The target was an EthD domain-containing protein from Fusarium.

Target sequence: MAQVLVVYPSGPSFDMDYYLKTHMPLVASKWGPLGLKNYKILNFQEGAPYQVQATLEWESVEVFDKAAANEVAKEIFGDIKNFYNGEPMLLKGPVVAHESVSSS

Starting minibinder sequence: SNATLEFLADIAADEDFRNYYPPSWLRRLLRYAVDSLVREALEKAETEEERELTEKARREFEEIFRRAEELDRAQ

Backbone model:
């Protein structure tokens, strides 16, 4: 398993409604068949240096890298201008630990 | 076989990818993905031929990205 974090710096306008109703369904439709397992959208607290993060779960970093270079990704990346006025950042890596912490 | 090398070679030869001129932040993302795939292909390489073909693909991608940078400077 790997995670890809798409992080949107604070400052530029961000249309969360479009993101959730249009962009992320587009992402799921195009990258789901290519190995995207699920996603979570984080809306950061006011004052953070980043305003939004998508956490994308992938089969592996390699599978994501291929998906990002695939022709189908052009529509995904070309859609960003419709909800965000800045440049997103991307971080990726394998999940090396996943532990539950018990509460009684 | 080295499926990652095959993918790299296919994308490097794809005219739509070779002519792709997206914004610089997206080119940085694509370079990051390509660099990661090259590293993976080298890790999987079992022969000198596979390593040489991977390096050939890497050089082809460097040329694609370099030409895009030149177009930016011509603006």
């Amino acid at each position: 398993m790997a995670q890809v974090l798409v992080v949107y710096p604070s400052g530029p306008s961000f249309d969360m409604d479009y993101y959730l109703k249009t962009h992320m369904p587009l992402v799921a439709s195009k990258w789901g068949p290519l190995g995207l397992k699920n996603y979570k959208i984080l809306n950061f607290q006011e004052g953070a240096p980043y305003q939004v993060q998508a956490t994308l779960e992938w089969e592996s970093v390699e599978v994501f890298d291929k998906a990002a270079a695939n022709e189908v990704a052009k529509e995904i990346f070309g859609d960003i201008k419709n909800f965000y006025n800045g440049e997103p950042m991307l971080l990726k890596g394998p999940v090396v630990a996943h532990e539950s912490v018990s509460s009684s | 076989s080295n499926a990652t090398l095959e993918f790299l070679a296919d994308i490097a030869a794809d005219e739509d990818f070779r002519n792709y001129y997206p914004p610089s932040w997206l080119r940085r993302l694509l370079r990051y993905a390509v660099d990661s795939l090259v590293r993976e292909a080298l890790e999987k390489a079992e022969t000198e031929e596979e390593r040489e073909l991977t390096e050939k693909a890497r050089r082809e991608f460097e040329e694609i990205f370099r030409r895009a940078e030149e177009l930016d400077r011509a603006q």

All structures and outcomes described here were computational predictions, and none was tested at the bench.

The p.Leu29Ile/p.Lys44Arg design was set against the starting binder, and its predicted binding was far superior. Both mutations lay in the binder's third helix. Leu29 had rested against target Phe77 and Leu90, whereas isoleucine, which branches closer to the backbone, touched only Leu90. Arg44 preserved the lysine's salt bridge to target Glu62, and binder Tyr32 gained a backbone hydrogen bond to target Lys92. These contacts did not readily explain so large a gain, and neither mutation could be credited alone. Both were carried forward.

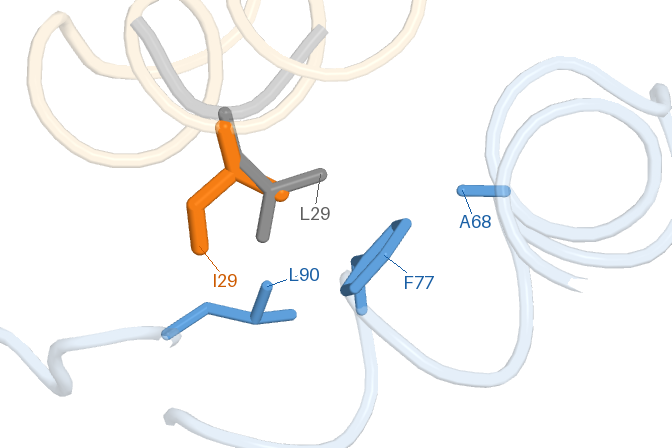
The p.Leu29Ile mutation is shown with the old side chain in gray, the new one in orange, and target Ala68, Phe77 and Leu90 in blue. The close-ups each come from a single predicted structure, whose polar contacts are dashed; the text follows the consensus of the predictions, so the two can differ.

The p.Trp25Thr mutation left a much weaker predicted binder than the best design so far. Trp25, in the third helix, had spread its indole ring over target Ile80, Glu87 and Pro88. With threonine there, the binder could not be placed reliably on the target, probably because a small polar side chain could not cover that broad patch. Tryptophan was retained.

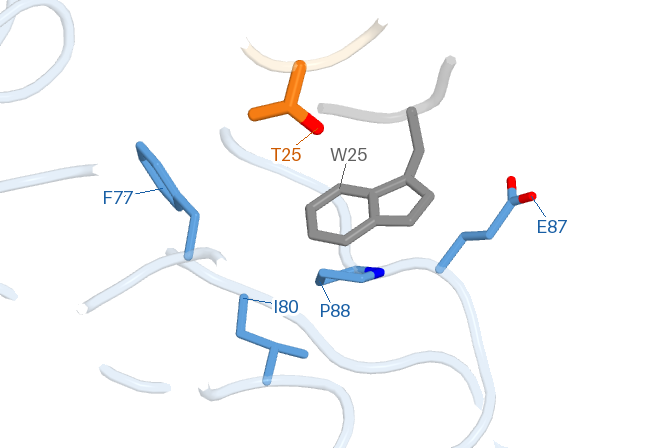
The p.Trp25Thr design is laid onto the earlier pose, beside target Phe77, Ile80, Glu87 and Pro88.

With p.Tyr20Trp, binding was expected to be comparable to that of the best design so far. This binder loop residue leaned on target Lys74 both before and after, suggesting that either aromatic ring could lie along the lysine's hydrocarbon stem. The larger ring offered no advantage, and tyrosine stayed.

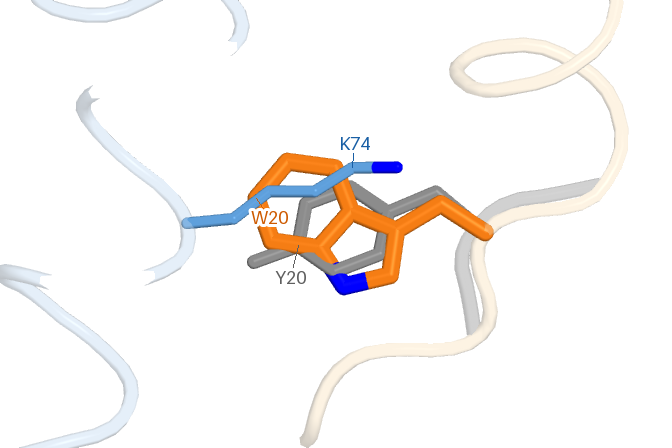
The p.Tyr20Trp mutation is shown with target Lys74.

For this binder, p.Ala33Gln greatly hindered predicted binding. Ala33, in the third helix, had sat against target Asp65. Glutamine formed hydrogen bonds to target Asp65 and Lys92 and touched Ala68, while binder Ile11 reached target Ala69. However, the backbone hydrogen bond between binder Tyr32 and target Lys92 disappeared. The longer side chain may have made its new contacts at the cost of a close fit between the two surfaces, and it was not kept.

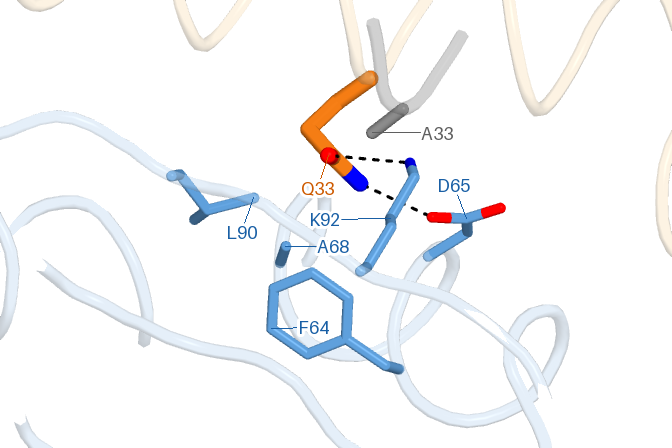
The p.Ala33Gln mutation is shown among target Phe64, Asp65, Ala68, Leu90 and Lys92.

The p.Leu26Ile mutation appeared to improve modelled binding. Like the leucine before it, this third-helix residue lay against target Phe77, and binder Ile29 now reached that ring as well. Moving the branch point preserved size and hydrophobicity but apparently let the two side chains fit around the phenylalanine more snugly. This became the best design so far.

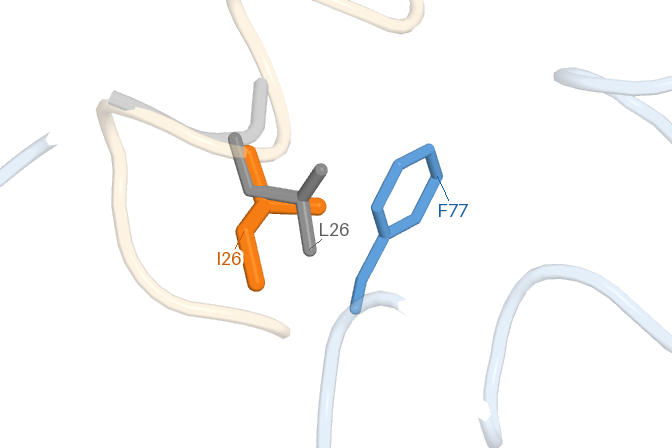
The p.Leu26Ile mutation is shown with target Phe77.

The p.Ala33Arg design was compared with that improved binder, and its computed binding was far inferior. Alanine had fitted against target Asp65, but the arginine design had no dependable binding arrangement. Although arginine can pair with aspartate, its bulk probably mattered more than its charge here, in keeping with the glutamine result. The mutation was dropped.

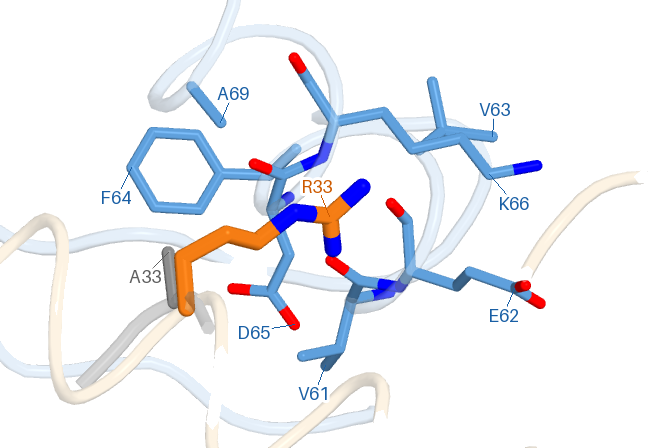
The p.Ala33Arg design is laid onto the earlier pose, near target Glu62, Asp65, Lys66 and Ala69.

The p.Phe17Met/p.Leu37Asp pair left the binder much weaker in the prediction. Phe17, in the second helix, had only grazed target Ala69 and Lys74, while Leu37, in the third, had lain across target Asp65 and Lys66. No convincing complex emerged after the changes. Replacing leucine with a carboxylate beside target Asp65 was a plausible cause, but the loss of the phenylalanine ring could also have contributed. Neither mutation was adopted.

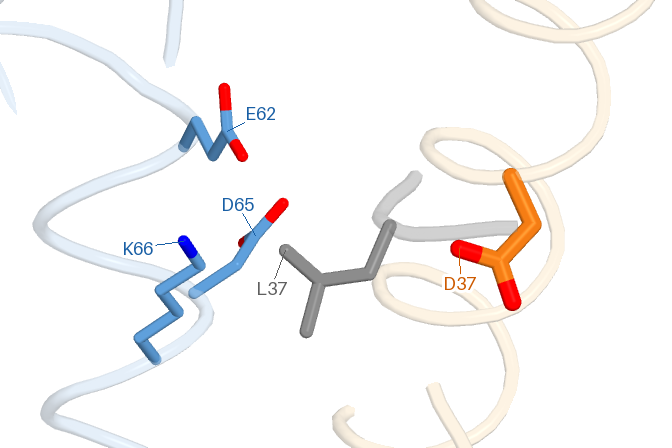
The p.Leu37Asp mutation is shown with target Glu62, Asp65 and Lys66.

With p.Ala33Tyr, binding was expected to be far poorer than in the best design so far. Once a rigid ring replaced the methyl group facing target Asp65, the binder's placement became uncertain. An amide, a cation and an aromatic ring had now all fared badly here, which pointed to a shortage of space. Alanine remained.

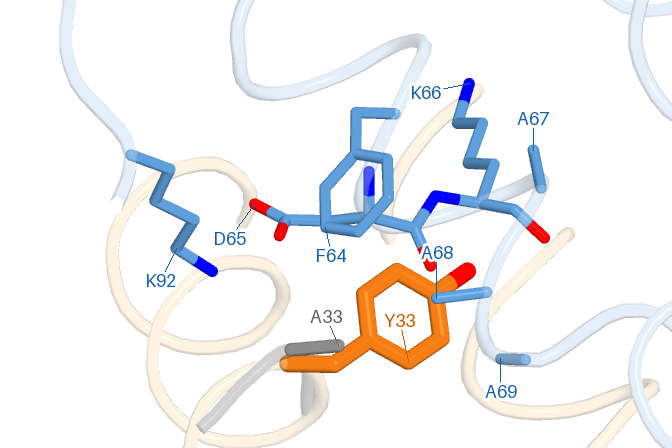
The p.Ala33Tyr design is laid onto the earlier pose, near target Phe64, Asp65, Ala68 and Lys92.

In the same binder, p.Arg28Asn severely hindered modelled binding. Arg28 had extended from the third helix to form a salt bridge with target Glu87, and the asparagine design found no well-defined position on the target. Being shorter and neutral, asparagine presumably could not replace this charge pair at the edge of the patch covered by binder Trp25. Arginine was kept.

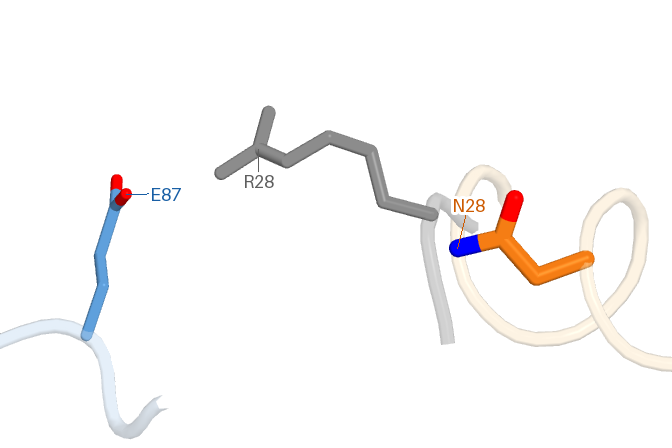
The p.Arg28Asn design is laid onto the earlier pose, beside target Glu87.

The p.Tyr20Glu mutation appeared to impair predicted binding. Glutamate maintained the loop's contact with target Lys74 and added a salt bridge to it, but binder Asp16 lost its backbone hydrogen bond to the same lysine. Given that tryptophan had been tolerated, an aromatic face seemed more useful here than a charge pair, which often yields little when water competes for both partners. Tyrosine again stayed.

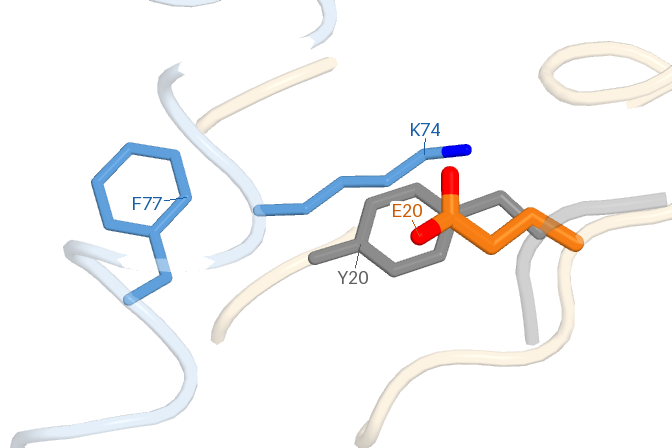
The p.Tyr20Glu mutation is shown with target Lys74 and Phe77.

The p.Phe7Asp design was set against the best design so far, and its computed binding was much inferior. Phe7, in the first helix, had covered target Lys66 and Ala69. Aspartate still touched Lys66 and formed a salt bridge with it, but gave up Ala69 and brought a negative charge near target Glu62. Elsewhere, binder Ile11 reached target Ala69, and binder Asp14 was no longer close to the like-charged target Glu71. The lost ring and new repulsion apparently outweighed these compensations, and the mutation was discarded.

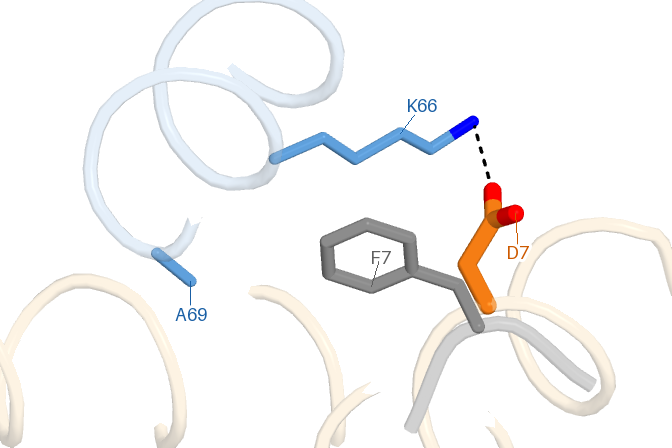
The p.Phe7Asp mutation is shown with target Lys66 and Ala69.

The p.Leu30Gln mutation left a weaker predicted binder. Leu30, in the third helix, had only brushed target Ala68, Ala69 and Phe77, and glutamine kept faint contact with Ala68 and Phe77. So small a difference explained little, although a polar amide may have been poorly suited to these nonpolar surroundings. Leucine was retained.

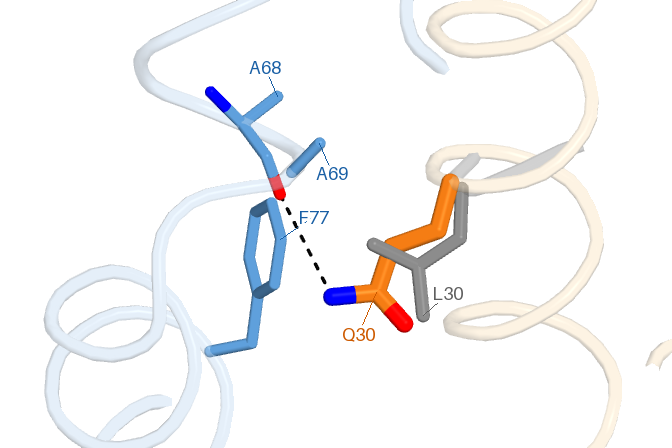
The p.Leu30Gln mutation is shown with target Ala68, Ala69 and Phe77.

With p.Arg44Leu, binding was expected to be about the same as in the best design so far. The salt bridge to target Glu62 vanished, and leucine made no lasting contact in its place. That bridge therefore seemed dispensable, which hinted, without proving it, that Ile29 had mattered more in the earlier double mutation. Arg44 stayed in the binder.

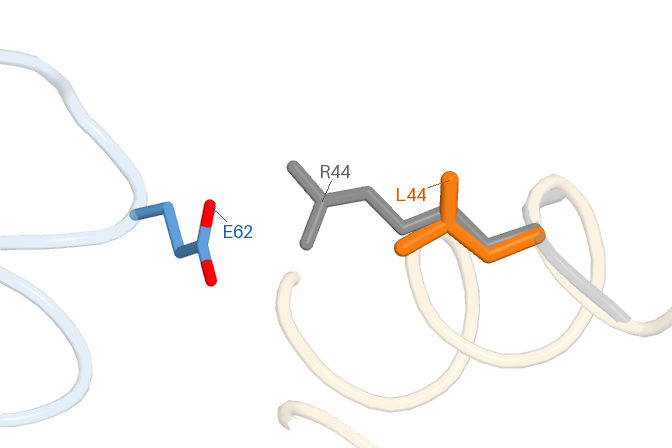
The p.Arg44Leu mutation is shown with target Glu62.

For this binder, p.Phe7Met strongly hindered computed binding. Methionine kept the contact with target Lys66 but lost Ala69, which binder Ile11 touched instead, and binder Leu37 parted from target Lys66. Because an uncharged, hydrophobic replacement also fared badly, repulsion alone was unlikely to explain the aspartate result. The position seemed to need the broad, rigid ring of phenylalanine, which was kept.

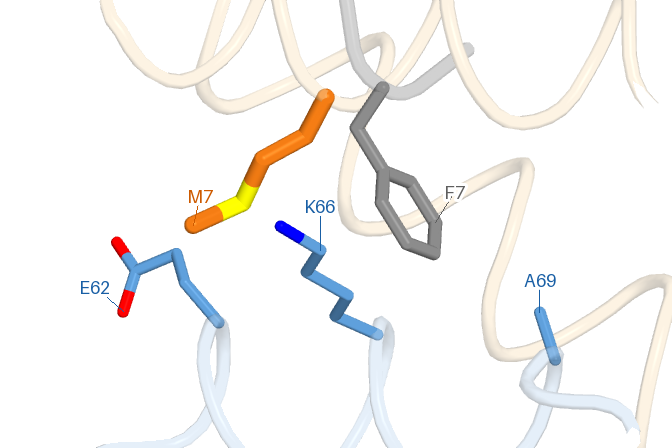
The p.Phe7Met mutation is shown with target Glu62, Lys66 and Ala69.

The p.Tyr32Ser mutation appeared to improve predicted binding. Tyr32, in the third helix, had lain against target Leu90 and Lys92, with a backbone hydrogen bond to the lysine. Serine gave up that packing but made its own hydrogen bond to Lys92. Binder Ser36 lost its bond to that lysine, while binder Leu37 gained contact with target Glu62. The smaller residue may have let the helix settle more favorably beside the target strand, and it was carried forward.

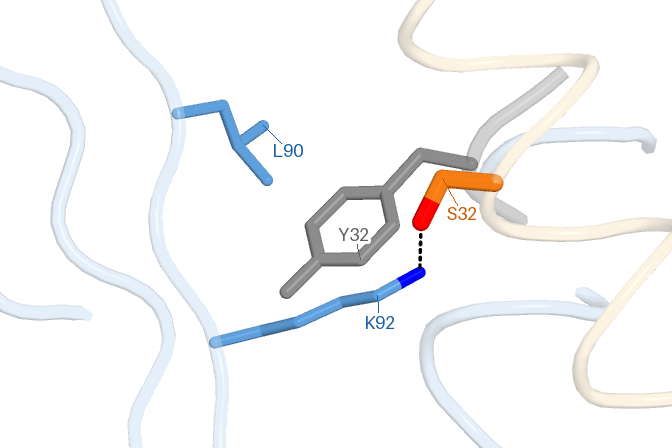
The p.Tyr32Ser mutation is shown with target Leu90 and Lys92.

The p.Glu40Val design was compared with the Ser32 binder, and its modelled binding was superior. Glu40, in the third helix, had held a negative charge close to target Glu62. Valine made only glancing contact with that residue, and binder Ser36 acquired a hydrogen bond to target Asp65. Relief of repulsion was thus a likelier explanation than packing by the valine itself. The mutation was kept.

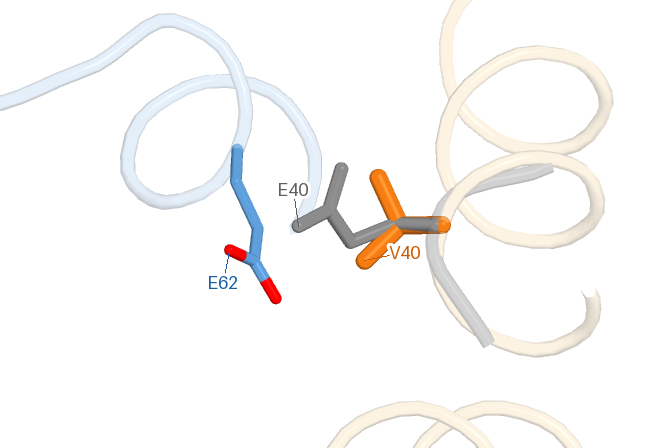
The p.Glu40Val mutation is shown with target Glu62.

The best design overall carried p.Leu26Ile/p.Leu29Ile/p.Tyr32Ser/p.Glu40Val/p.Lys44Arg. It was predicted to bind far better than the starting binder, and its interface was modelled with confidence.

Final sequence: SNATLEFLADIAADEDFRNYYPPSWIRRILRSAVDSLVRVALERAETEEERELTEKARREFEEIFRRAEELDRAQ

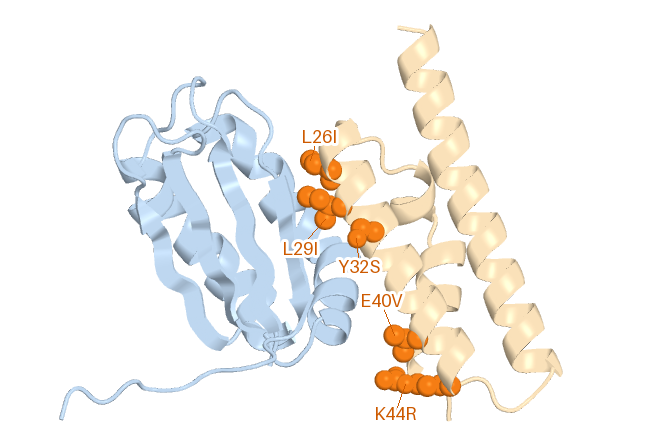
The whole final complex is shown with the target in pale blue, the binder in pale orange, and side chains that differ from the start as orange spheres.

Taken together, the predictions favored a binder whose third helix matched the target's nonpolar surface in shape: a broad Trp25 over target Ile80, Glu87 and Pro88, and branched Ile26 and Ile29 against target Phe77, with Ile29 also reaching Leu90. Along that helix they favored a long, positive Arg28 opposite target Glu87, a small, polar Ser32 at target Lys92, a compact Ala33 against target Asp65, and nonpolar residues at position 30 and probably 37. Outside it, aromatic rings were preferred at binder position 7, against target Lys66 and Ala69, and at position 20, against target Lys74. Binder position 44 tolerated the loss of its charge. The predictions disfavored bulk at binder position 33, acidic side chains near target Glu62, and trading an aromatic ring for a salt bridge to a target lysine.